# Fitting a minibinder to a Nocardia WXG100 protein

A bulky tryptophan sits in a loop at the binding site of this target, a WXG100 family type VII secretion target from Nocardia. Facing it is a 92-residue helical minibinder.

Target sequence: MADKVQYESELFFKAAKKTGDARDRINGVLNTLQSSINSRGNPWGNDTLGRSFANGADGSGGYTSSRDNIIMGAQNIAGSLGNFSTGQTKSAKLLEKMERGNRDGFS

Starting binder: MKKEDVLKKLKVARKALMFAIEVGLENNVSEEEIAKYLEILIYVAGTIKYLKKIKEEDVPEKFYERALKVLKEAKEIYKKAKKILKEAKKNQ

The two are predicted to dock like this:
């Protein structure tokens, strides 16, 4: 019983690390992307065609909107992975506390 | 040049780029390189939205030229991602 609880705790800690590493990779990619955008400027140009592409042909749904939606989606995924990693760590700690409490009660 | 043909190619490129980003995240491709793939994906997604809203006769020819350059780059990225995945499976 105690060995099974310890084994399950170790699995949760391993999963929490993998989930956290995935979050960190996504955040690193997003930081690099934002640096590239800030340094490169407007890749479609600043002429009438470039502005129409950026803002959309009818003033909505252009490149800028698509960029913001994709970045926000990736940020939400990274946030969800962080929350999931935290929950896995809490579950692992609860299993360890339960194992210690059970052992102490039987001593 | 026909808008619908370019749209079809762009939608394929969008899927190919999403695949390449996923493979890169799972297989130790640098964050700098994955950010480049994501930048191109954002451009492709924006191009699809733009073309869906504009009449074919109103699409400037320079726009198709830019779209074709991006499609070529997406194809090369897809080929690289397939090679990475193949090598990853070989080492399992």
């Amino acid at each position: 019983m105690a060995d099974k609880v310890q084994y399950e705790s170790e699995l949760f800690f391993k999963a929490a690390k993998k989930t956290g590493d995935a979050r960190d990779r996504i955040n690193g990619v997003l930081n690099t992307l934002q640096s590239s955008i800030n340094s490169r400027g407007n890749p479609w140009g600043n002429d009438t065609l470039g502005r129409s592409f950026a803002n959309g042909a009818d003033g909505s749904g252009g490149y800028t909107s698509s960029r913001d939606n994709i970045i926000m989606g990736a940020q939400n995924i990274a946030g969800s992975l962080g929350n999931f990693s935290t929950g896995q760590t809490k579950s692992a700690k609860l299993l360890e506390k339960m194992e210690r409490g059970n052992r102490d009660g039987f001593s | 040049m026909k808008k619908e043909d370019v749209l079809k190619k762009l939608k394929v490129a969008r899927k190919a780029l999403m695949f390449a980003i996923e493979v890169g995240l799972e297989n130790n491709v640098s964050e700098e390189e994955i950010a480049k793939y994501l930048e191109i994906l954002i451009y492709v997604a924006g191009t699809i939205k733009y073309l869906k809203k504009i009449k074919e006769e109103d699409v400037p020819e320079k726009f198709y030229e830019r779209a074709l350059k991006v499609l070529k780059e997406a194809k090369e990225i897809y080929k690289k991602a397939k090679k990475i995945l193949k090598e990853a499976k070989k080492n399992q």

All structures and binding outcomes here are computed, and none has been checked by experiment. Each candidate makes mutations in the parent, the best binder so far, and is compared with it. Residues belong to the binder unless assigned to the target.

## Candidate 1

Problem: What follows from mutating methionine 18 to asparagine in helix 1 and asparagine 28 to glycine in a loop?

Solution: Predicted binding is essentially unchanged, and the parent stays. Position 18 makes no lasting target contact, and position 28 only grazes target Arg25 before and after, so little seems at stake.

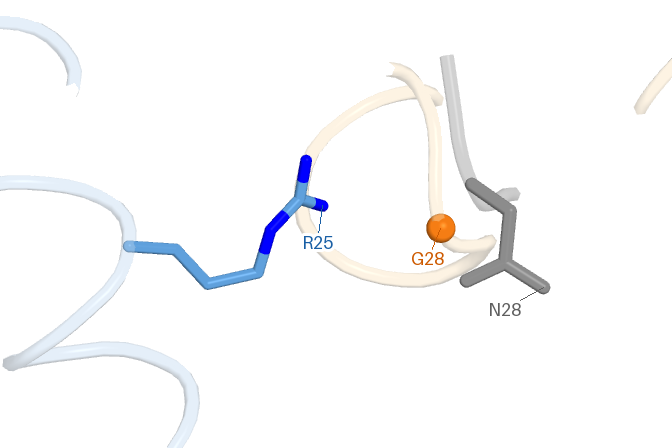
Asparagine 28 to glycine beside target Arg25, with the old side chain gray, the new one orange and target residues blue. These views use one predicted model apiece and draw its polar contacts as dashes; a bond that most other predictions lack is treated as absent in the text.

## Candidate 2

Problem: How does the binder fare with tyrosine 50 to arginine in helix 2 and lysine 62 to glutamate in helix 3?

Solution: It is predicted to bind worse, and no reliable pose emerges. The parent's Tyr50 rests against target Ser52, Phe53 and Ala57, while Lys62 hardly reaches target Leu49. Losing the ring may matter, but the new contacts are unknown.

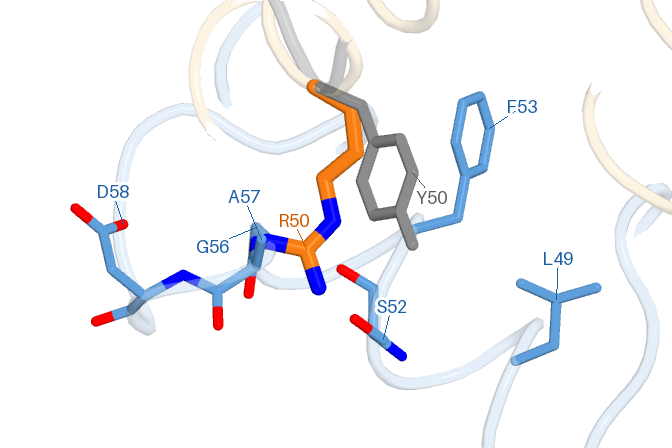
Tyrosine 50 to arginine, overlaid on the parent's pose, near target Ser52, Phe53 and Ala57.

## Candidate 3

Problem: Helix 2 takes isoleucine 34 to tryptophan and glutamate 39 to lysine. What happens?

Solution: The calculation disfavors the pair and cannot place the binder confidently. In the parent, Ile34 touches target Val29, and Glu39 forms a hydrogen bond with target Ser36 and a salt bridge with target Arg40. Lysine could repel that arginine, or tryptophan could crowd the helix.

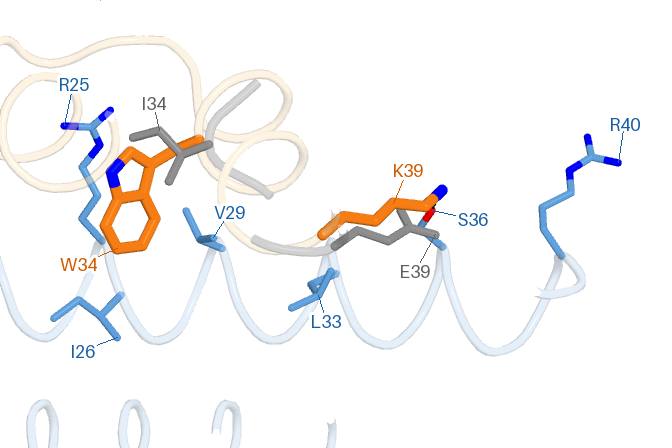
Isoleucine 34 to tryptophan and glutamate 39 to lysine, with target Val29, Ser36 and Arg40.

## Candidate 4

Problem: What about glutamate 31 to phenylalanine and lysine 49 to histidine, both in helix 2?

Solution: Predicted binding is reduced, with an uncertain pose. The parent's Glu31 lies against target Gly28 and Val29, and Lys49 hydrogen-bonds to target Ser66. A ring may fit the first spot poorly, and histidine may fall short of the second.

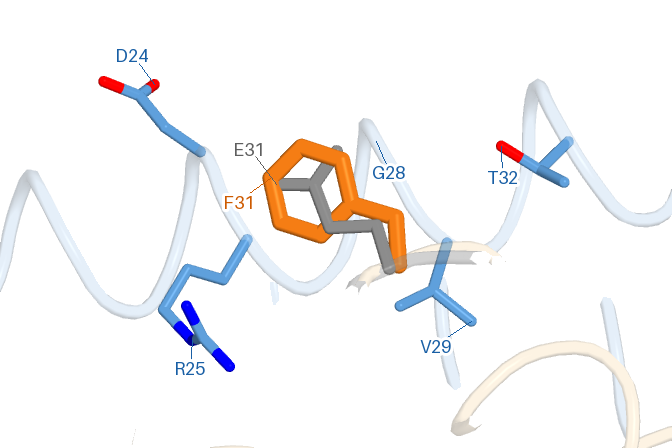
Glutamate 31 to phenylalanine near target Arg25, Gly28 and Val29.

## Candidate 5

Problem: What is the effect of glutamate 31 to asparagine with tyrosine 43 to leucine, both in helix 2?

Solution: This is expected to be a much stronger binder and becomes the parent. Asn31 keeps the packing on target Gly28 and Val29 and adds a hydrogen bond to target Arg25. Leu43 touches target Pro43 as well as the Phe53 and Tyr63 that tyrosine met. Phe63 and Arg66 now rest on target Trp44, though Pro60 leaves target Leu49. Smaller side chains may seat the helix better, but neither mutation can be credited alone.

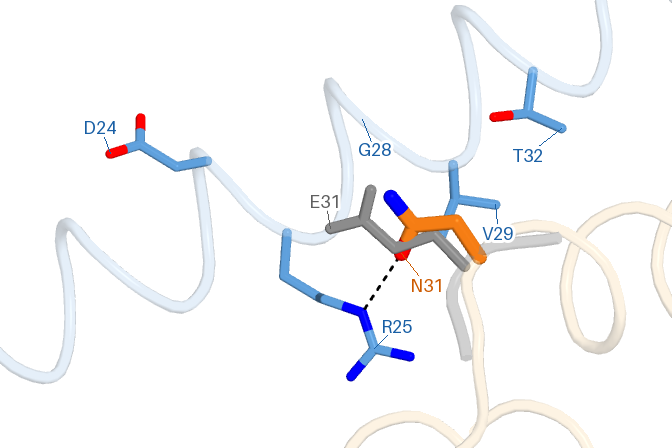
Glutamate 31 to asparagine near target Arg25, Gly28 and Val29.

## Candidate 6

Problem: How do leucine 25 to aspartate in helix 1 and asparagine 31 to tyrosine in helix 2 perform?

Solution: Predicted binding is greatly reduced. Asp25 forms a salt bridge with target Arg25, which leucine only brushed. Tyr31 packs against that arginine but loses asparagine's hydrogen bond. Together with candidate 4, this suggests that rings suit position 31 poorly.

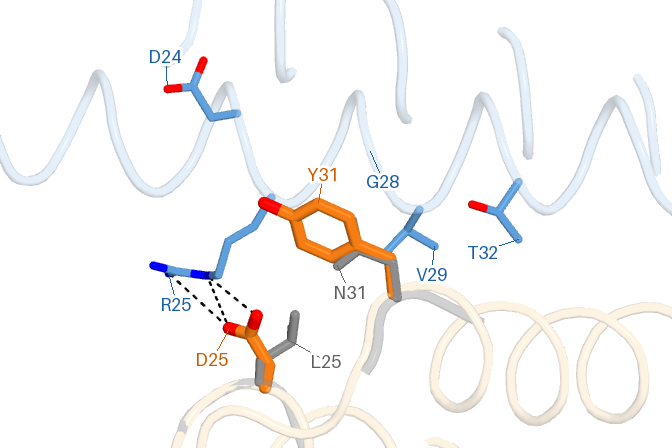
Leucine 25 to aspartate and asparagine 31 to tyrosine, with the parent overlaid on the new pose, near target Arg25 and Val29.

## Candidate 7

Problem: What results from tyrosine 50 to glutamine in helix 2 and arginine 66 to methionine in helix 3?

Solution: The candidate is predicted to bind far worse. Gln50 hydrogen-bonds to the backbone of target Phe53 but gives up target Ser52 and Ala57. Met66 still touches target Trp44, without arginine's hydrogen bond to its backbone. Leu43 and Phe63 lose packing too, suggesting a wider loosening.

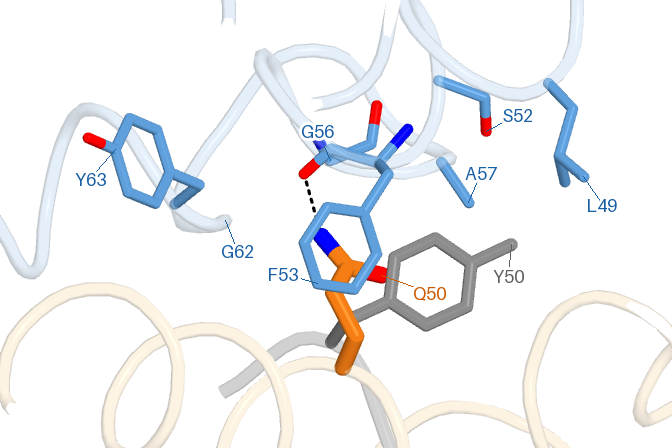
Tyrosine 50 to glutamine among target Ser52, Phe53, Ala57 and Gly62.

## Candidate 8

Problem: Where do lysine 53 to histidine in helix 2 and phenylalanine 63 to lysine in helix 3 lead?

Solution: They are computed to be strongly unfavorable, leaving no trustworthy pose. The parent's Lys53 makes polar contacts with target Asp58 and Ser60, while Phe63 nestles against target Trp44, Leu49 and Phe53. Putting a charge into that hydrophobic cluster is plausibly costly.

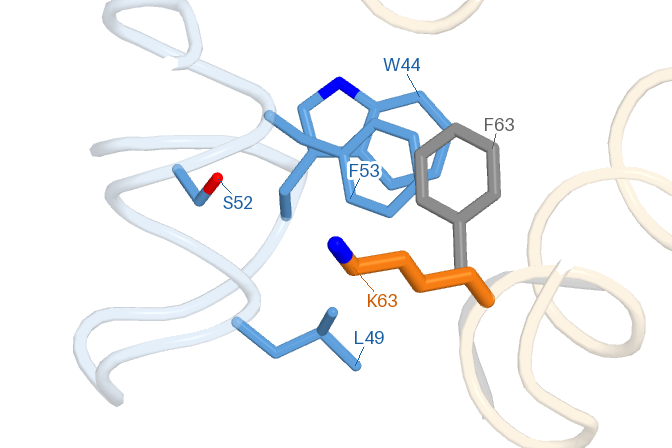
Phenylalanine 63 to lysine beside target Trp44, Leu49 and Phe53.

## Candidate 9

Problem: What changes with isoleucine 42 to valine in helix 2 and valine 70 to leucine in helix 3?

Solution: A weaker binder is expected. Val42 retains target Tyr63, Arg67 and Ile70 but no longer reaches target Leu33. Position 70 barely meets target Trp44 either way, so the shortened side chain at 42 is the likelier cause.

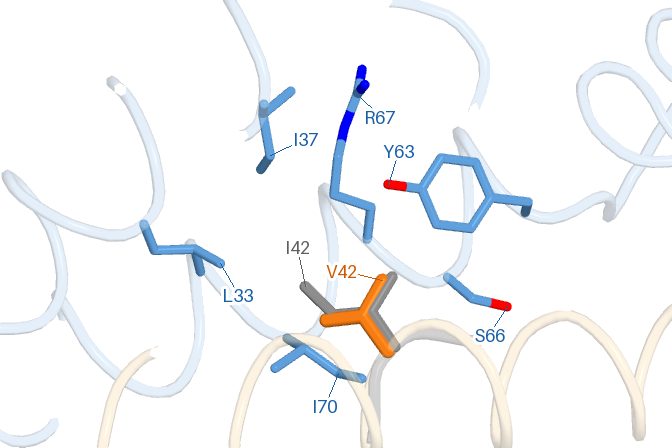
Isoleucine 42 to valine among target Leu33, Tyr63, Arg67 and Ile70.

## Candidate 10

Problem: Helix 3 takes arginine 66 to proline and alanine 67 to glycine. What is the outcome?

Solution: The pair is disfavored by the calculation. Pro66 touches target Pro43 and Trp44 but lacks arginine's hydrogen bond, and position 67 remains peripheral. Leu43 also loses target Phe53. Proline and glycine both tend to destabilize helices, which may outweigh the new packing.

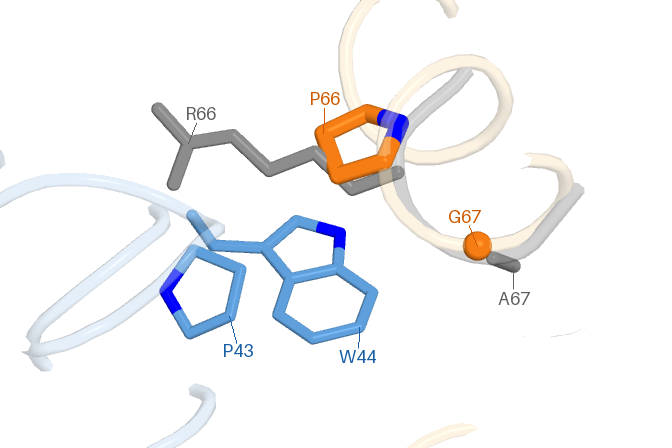
Arginine 66 to proline and alanine 67 to glycine, with the parent overlaid on the new pose, near target Pro43 and Trp44.

## Candidate 11

Problem: How does helix 2 respond to leucine 38 to lysine and lysine 49 to arginine?

Solution: The binder is predicted to bind worse. Arg49 keeps a hydrogen bond to target Ser65 and adds one to the backbone of target Gly61. Lys38 keeps target Leu33 and adds Val29. Added contacts alone do not explain the result, but a charge against these nonpolar residues may be costly.

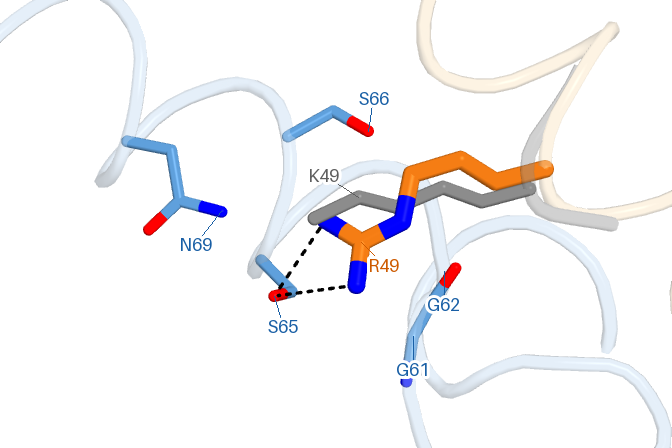
Lysine 49 to arginine near target Gly61 and Ser65.

## Candidate 12

Problem: What comes of valine 29 to alanine and serine 30 to glutamine in a loop, plus phenylalanine 63 to tryptophan in helix 3?

Solution: The combination is computed to be unfavorable. Ala29 preserves the backbone hydrogen bond to target Arg25, and position 30 stays marginal. Trp63 keeps target Trp44 but loses target Leu49 and Phe53, so the larger ring may fit less well.

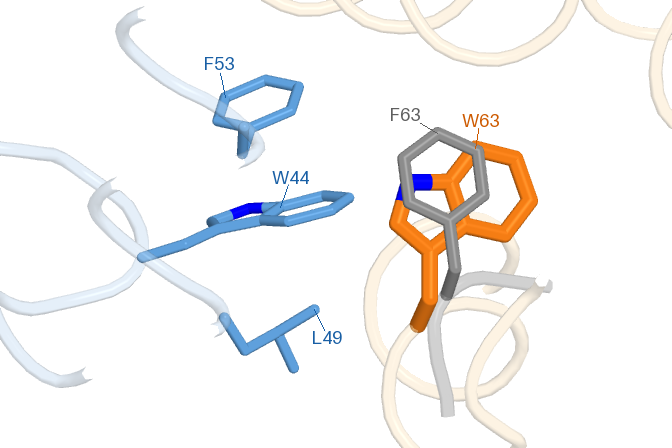
Phenylalanine 63 to tryptophan beside target Trp44, Leu49 and Phe53.

## Candidate 13

Problem: What do glycine 46 to alanine and threonine 47 to serine do in helix 2?

Solution: Predicted binding is improved, making this the new parent. Gly46 offered a backbone hydrogen bond to target Ser66, whereas Ala46 packs against target Phe53 and Tyr63. Position 47 hardly touches the target either way. Ile42 gains target Ser66, and Tyr50 gains target Leu49. Alanine's methyl group probably fills a gap and steadies the helix, though serine may contribute.

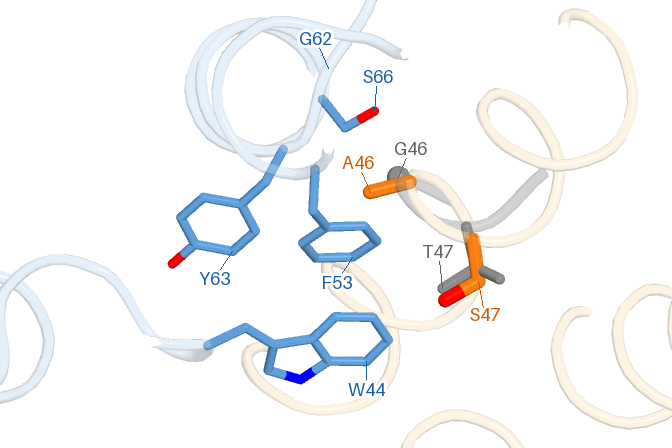
Glycine 46 to alanine and threonine 47 to serine near target Trp44, Phe53 and Tyr63.

## Candidate 14

Problem: What happens with tyrosine 50 to threonine in helix 2 and lysine 62 to tyrosine in helix 3?

Solution: This is expected to be a weaker binder. Tyr50 spanned target Leu49, Ser52, Phe53 and Ala57, but threonine only skims Phe53. Tyr62 stays on target Leu49 while losing lysine's salt bridge to target Asp47. Either loss could matter.

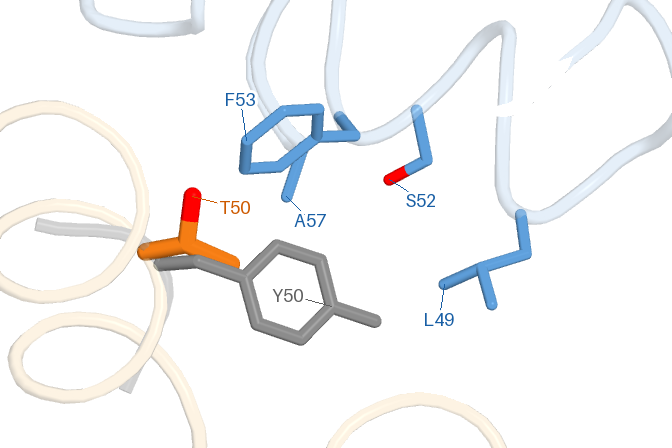
Tyrosine 50 to threonine near target Leu49, Ser52, Phe53 and Ala57.

## Candidate 15

Problem: How does leucine 38 to arginine in helix 2 fare alongside arginine 66 to histidine and valine 70 to glutamate in helix 3?

Solution: The calculation strongly disfavors them. Arg38, like leucine, touches target Leu33. His66 keeps only target Trp44, dropping the hydrogen bond, the packing on target Leu49 and the salt bridge to target Asp47. Glu70 grazes target Trp44 and Phe53, and Phe63 loses target Leu49 and Phe53. New charges beside hydrophobic surfaces may be responsible.

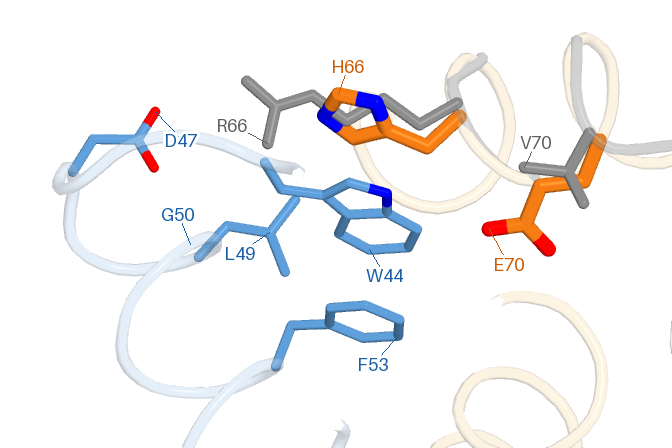
Arginine 66 to histidine and valine 70 to glutamate near target Trp44, Asp47 and Phe53.

## Candidate 16

Problem: What about tyrosine 50 to isoleucine in helix 2 with lysine 62 to arginine in helix 3?

Solution: The candidate is predicted to bind much worse. Arg62 preserves lysine's contacts with target Asp47 and Leu49, but Ile50 keeps only target Phe53, and Leu43 loses that residue. This points to position 50, where hydrophobicity apparently cannot replace tyrosine's breadth.

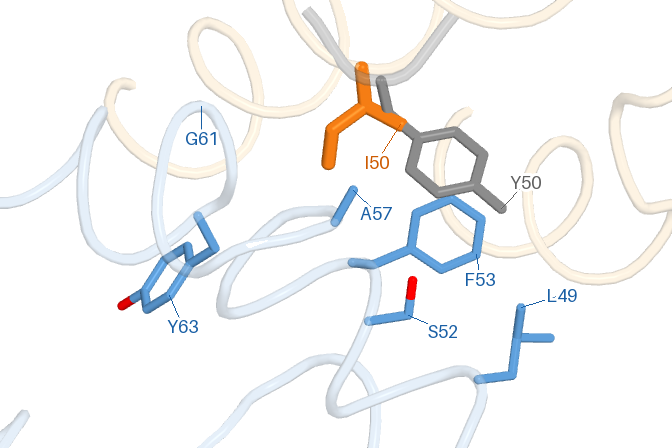
Tyrosine 50 to isoleucine near target Leu49, Ser52, Phe53 and Ala57.

## Candidate 17

Problem: Helix 2 takes leucine 41 to phenylalanine, leucine 43 to valine and lysine 53 to methionine. What follows?

Solution: Predicted binding is about the same, so the parent stays. Phe41 remains on target Ile70, and Val43 adds target Trp44 to leucine's contacts. Met53 touches target Asp58 but loses the salt bridge and the hydrogen bonds to target Ser60. Those polar contacts are either dispensable or offset by other changes.

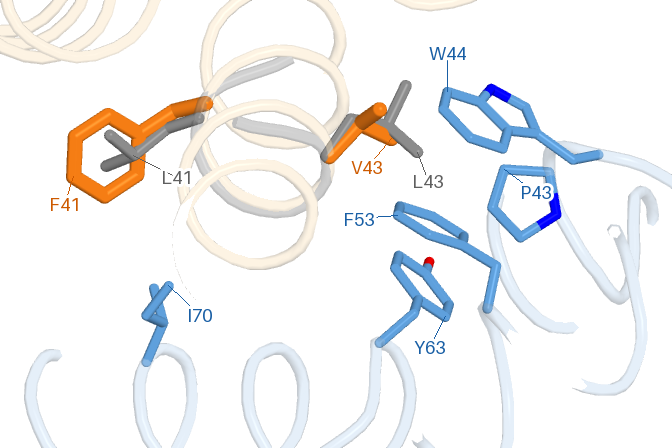
Leucine 41 to phenylalanine and leucine 43 to valine near target Trp44, Phe53 and Ile70.

## Candidate 18

Problem: What is the result of isoleucine 42 to valine in helix 2 and arginine 66 to tryptophan in helix 3?

Solution: Predicted binding is reduced. Val42 keeps isoleucine's partners this time. Trp66 rests on target Trp44 and Leu49 without arginine's polar contacts, while Phe63 loses target Trp44 and Lys62 loses target Asp47. The bulky ring may displace its neighbors, though valine is not ruled out.

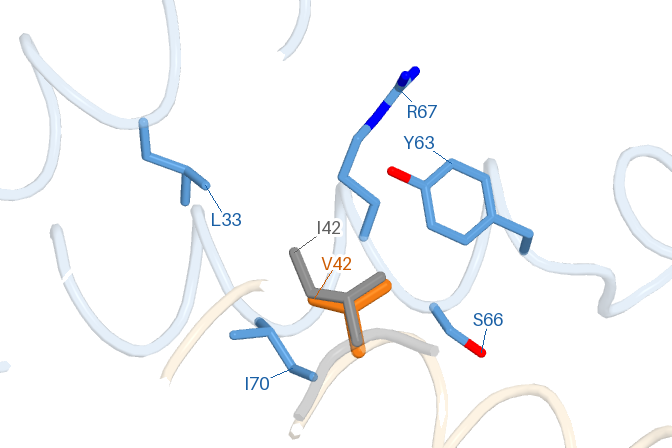
Isoleucine 42 to valine among target Tyr63, Ser66, Arg67 and Ile70.

## Candidate 19

Problem: How do isoleucine 34 to threonine and leucine 38 to phenylalanine in helix 2 fare with arginine 66 to lysine in helix 3?

Solution: The trio is favored by the calculation and is carried forward. Thr34 stays on target Val29. Where leucine touched only target Leu33, Phe38 also reaches target Val29, Ile70 and Ala74, the likeliest source of the gain. Lys66 keeps only its packing on target Trp44, so arginine's polar contacts appear nonessential.

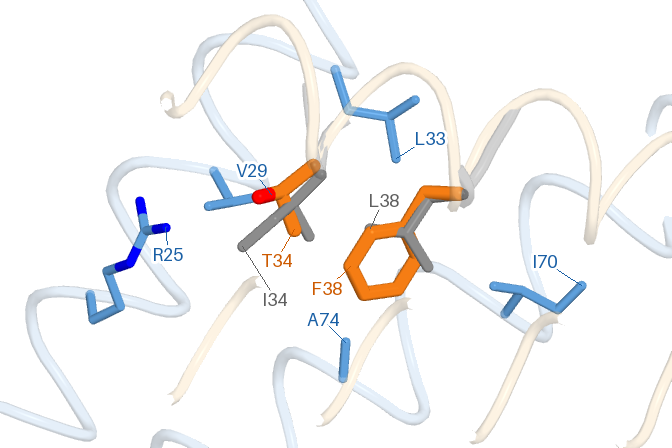
Isoleucine 34 to threonine and leucine 38 to phenylalanine near target Val29, Leu33, Ile70 and Ala74.

## The resulting design

Candidate 19 is the best overall, with a confidently modelled interface, and is predicted to bind far better than the start. It carries Asn31, Thr34, Phe38, Leu43, Ala46, Ser47 and Lys66.

Final binder: MKKEDVLKKLKVARKALMFAIEVGLENNVSNEETAKYFEILILVAASIKYLKKIKEEDVPEKFYEKALKVLKEAKEIYKKAKKILKEAKKNQ

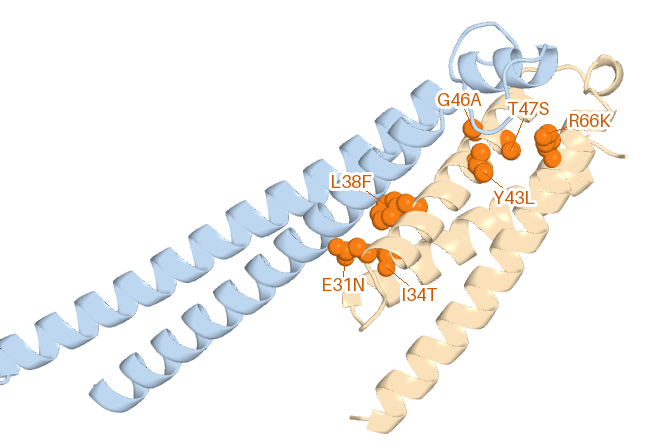
The final complex, with the target pale blue, the binder pale orange and side chains that differ from the start as orange spheres.

## What this target wants

Because mutations came in groups, single-position preferences are inferences. The predictions favor a hydrophobic face on helix 2: Phe38 against target Val29, Leu33, Ile70 and Ala74, Ile42 against target Tyr63 and Ile70, and leucine or valine at 43 with alanine at 46 against target Phe53 and Tyr63. Broad rings suit positions 50 and 63, with tyrosine across target Leu49, Ser52, Phe53 and Ala57, and phenylalanine against target Trp44, Leu49 and Phe53.

Around this core, the favored designs place Asn31 by target Arg25, Glu39 by target Arg40, Lys62 by target Asp47, and lysine or arginine at 66 along target Trp44. Position 53 appears more forgiving.

The predictions argue against rings at 31, positive charge at 38, shortening Ile42, replacing Tyr50 or Phe63, and putting proline and glycine into helix 3.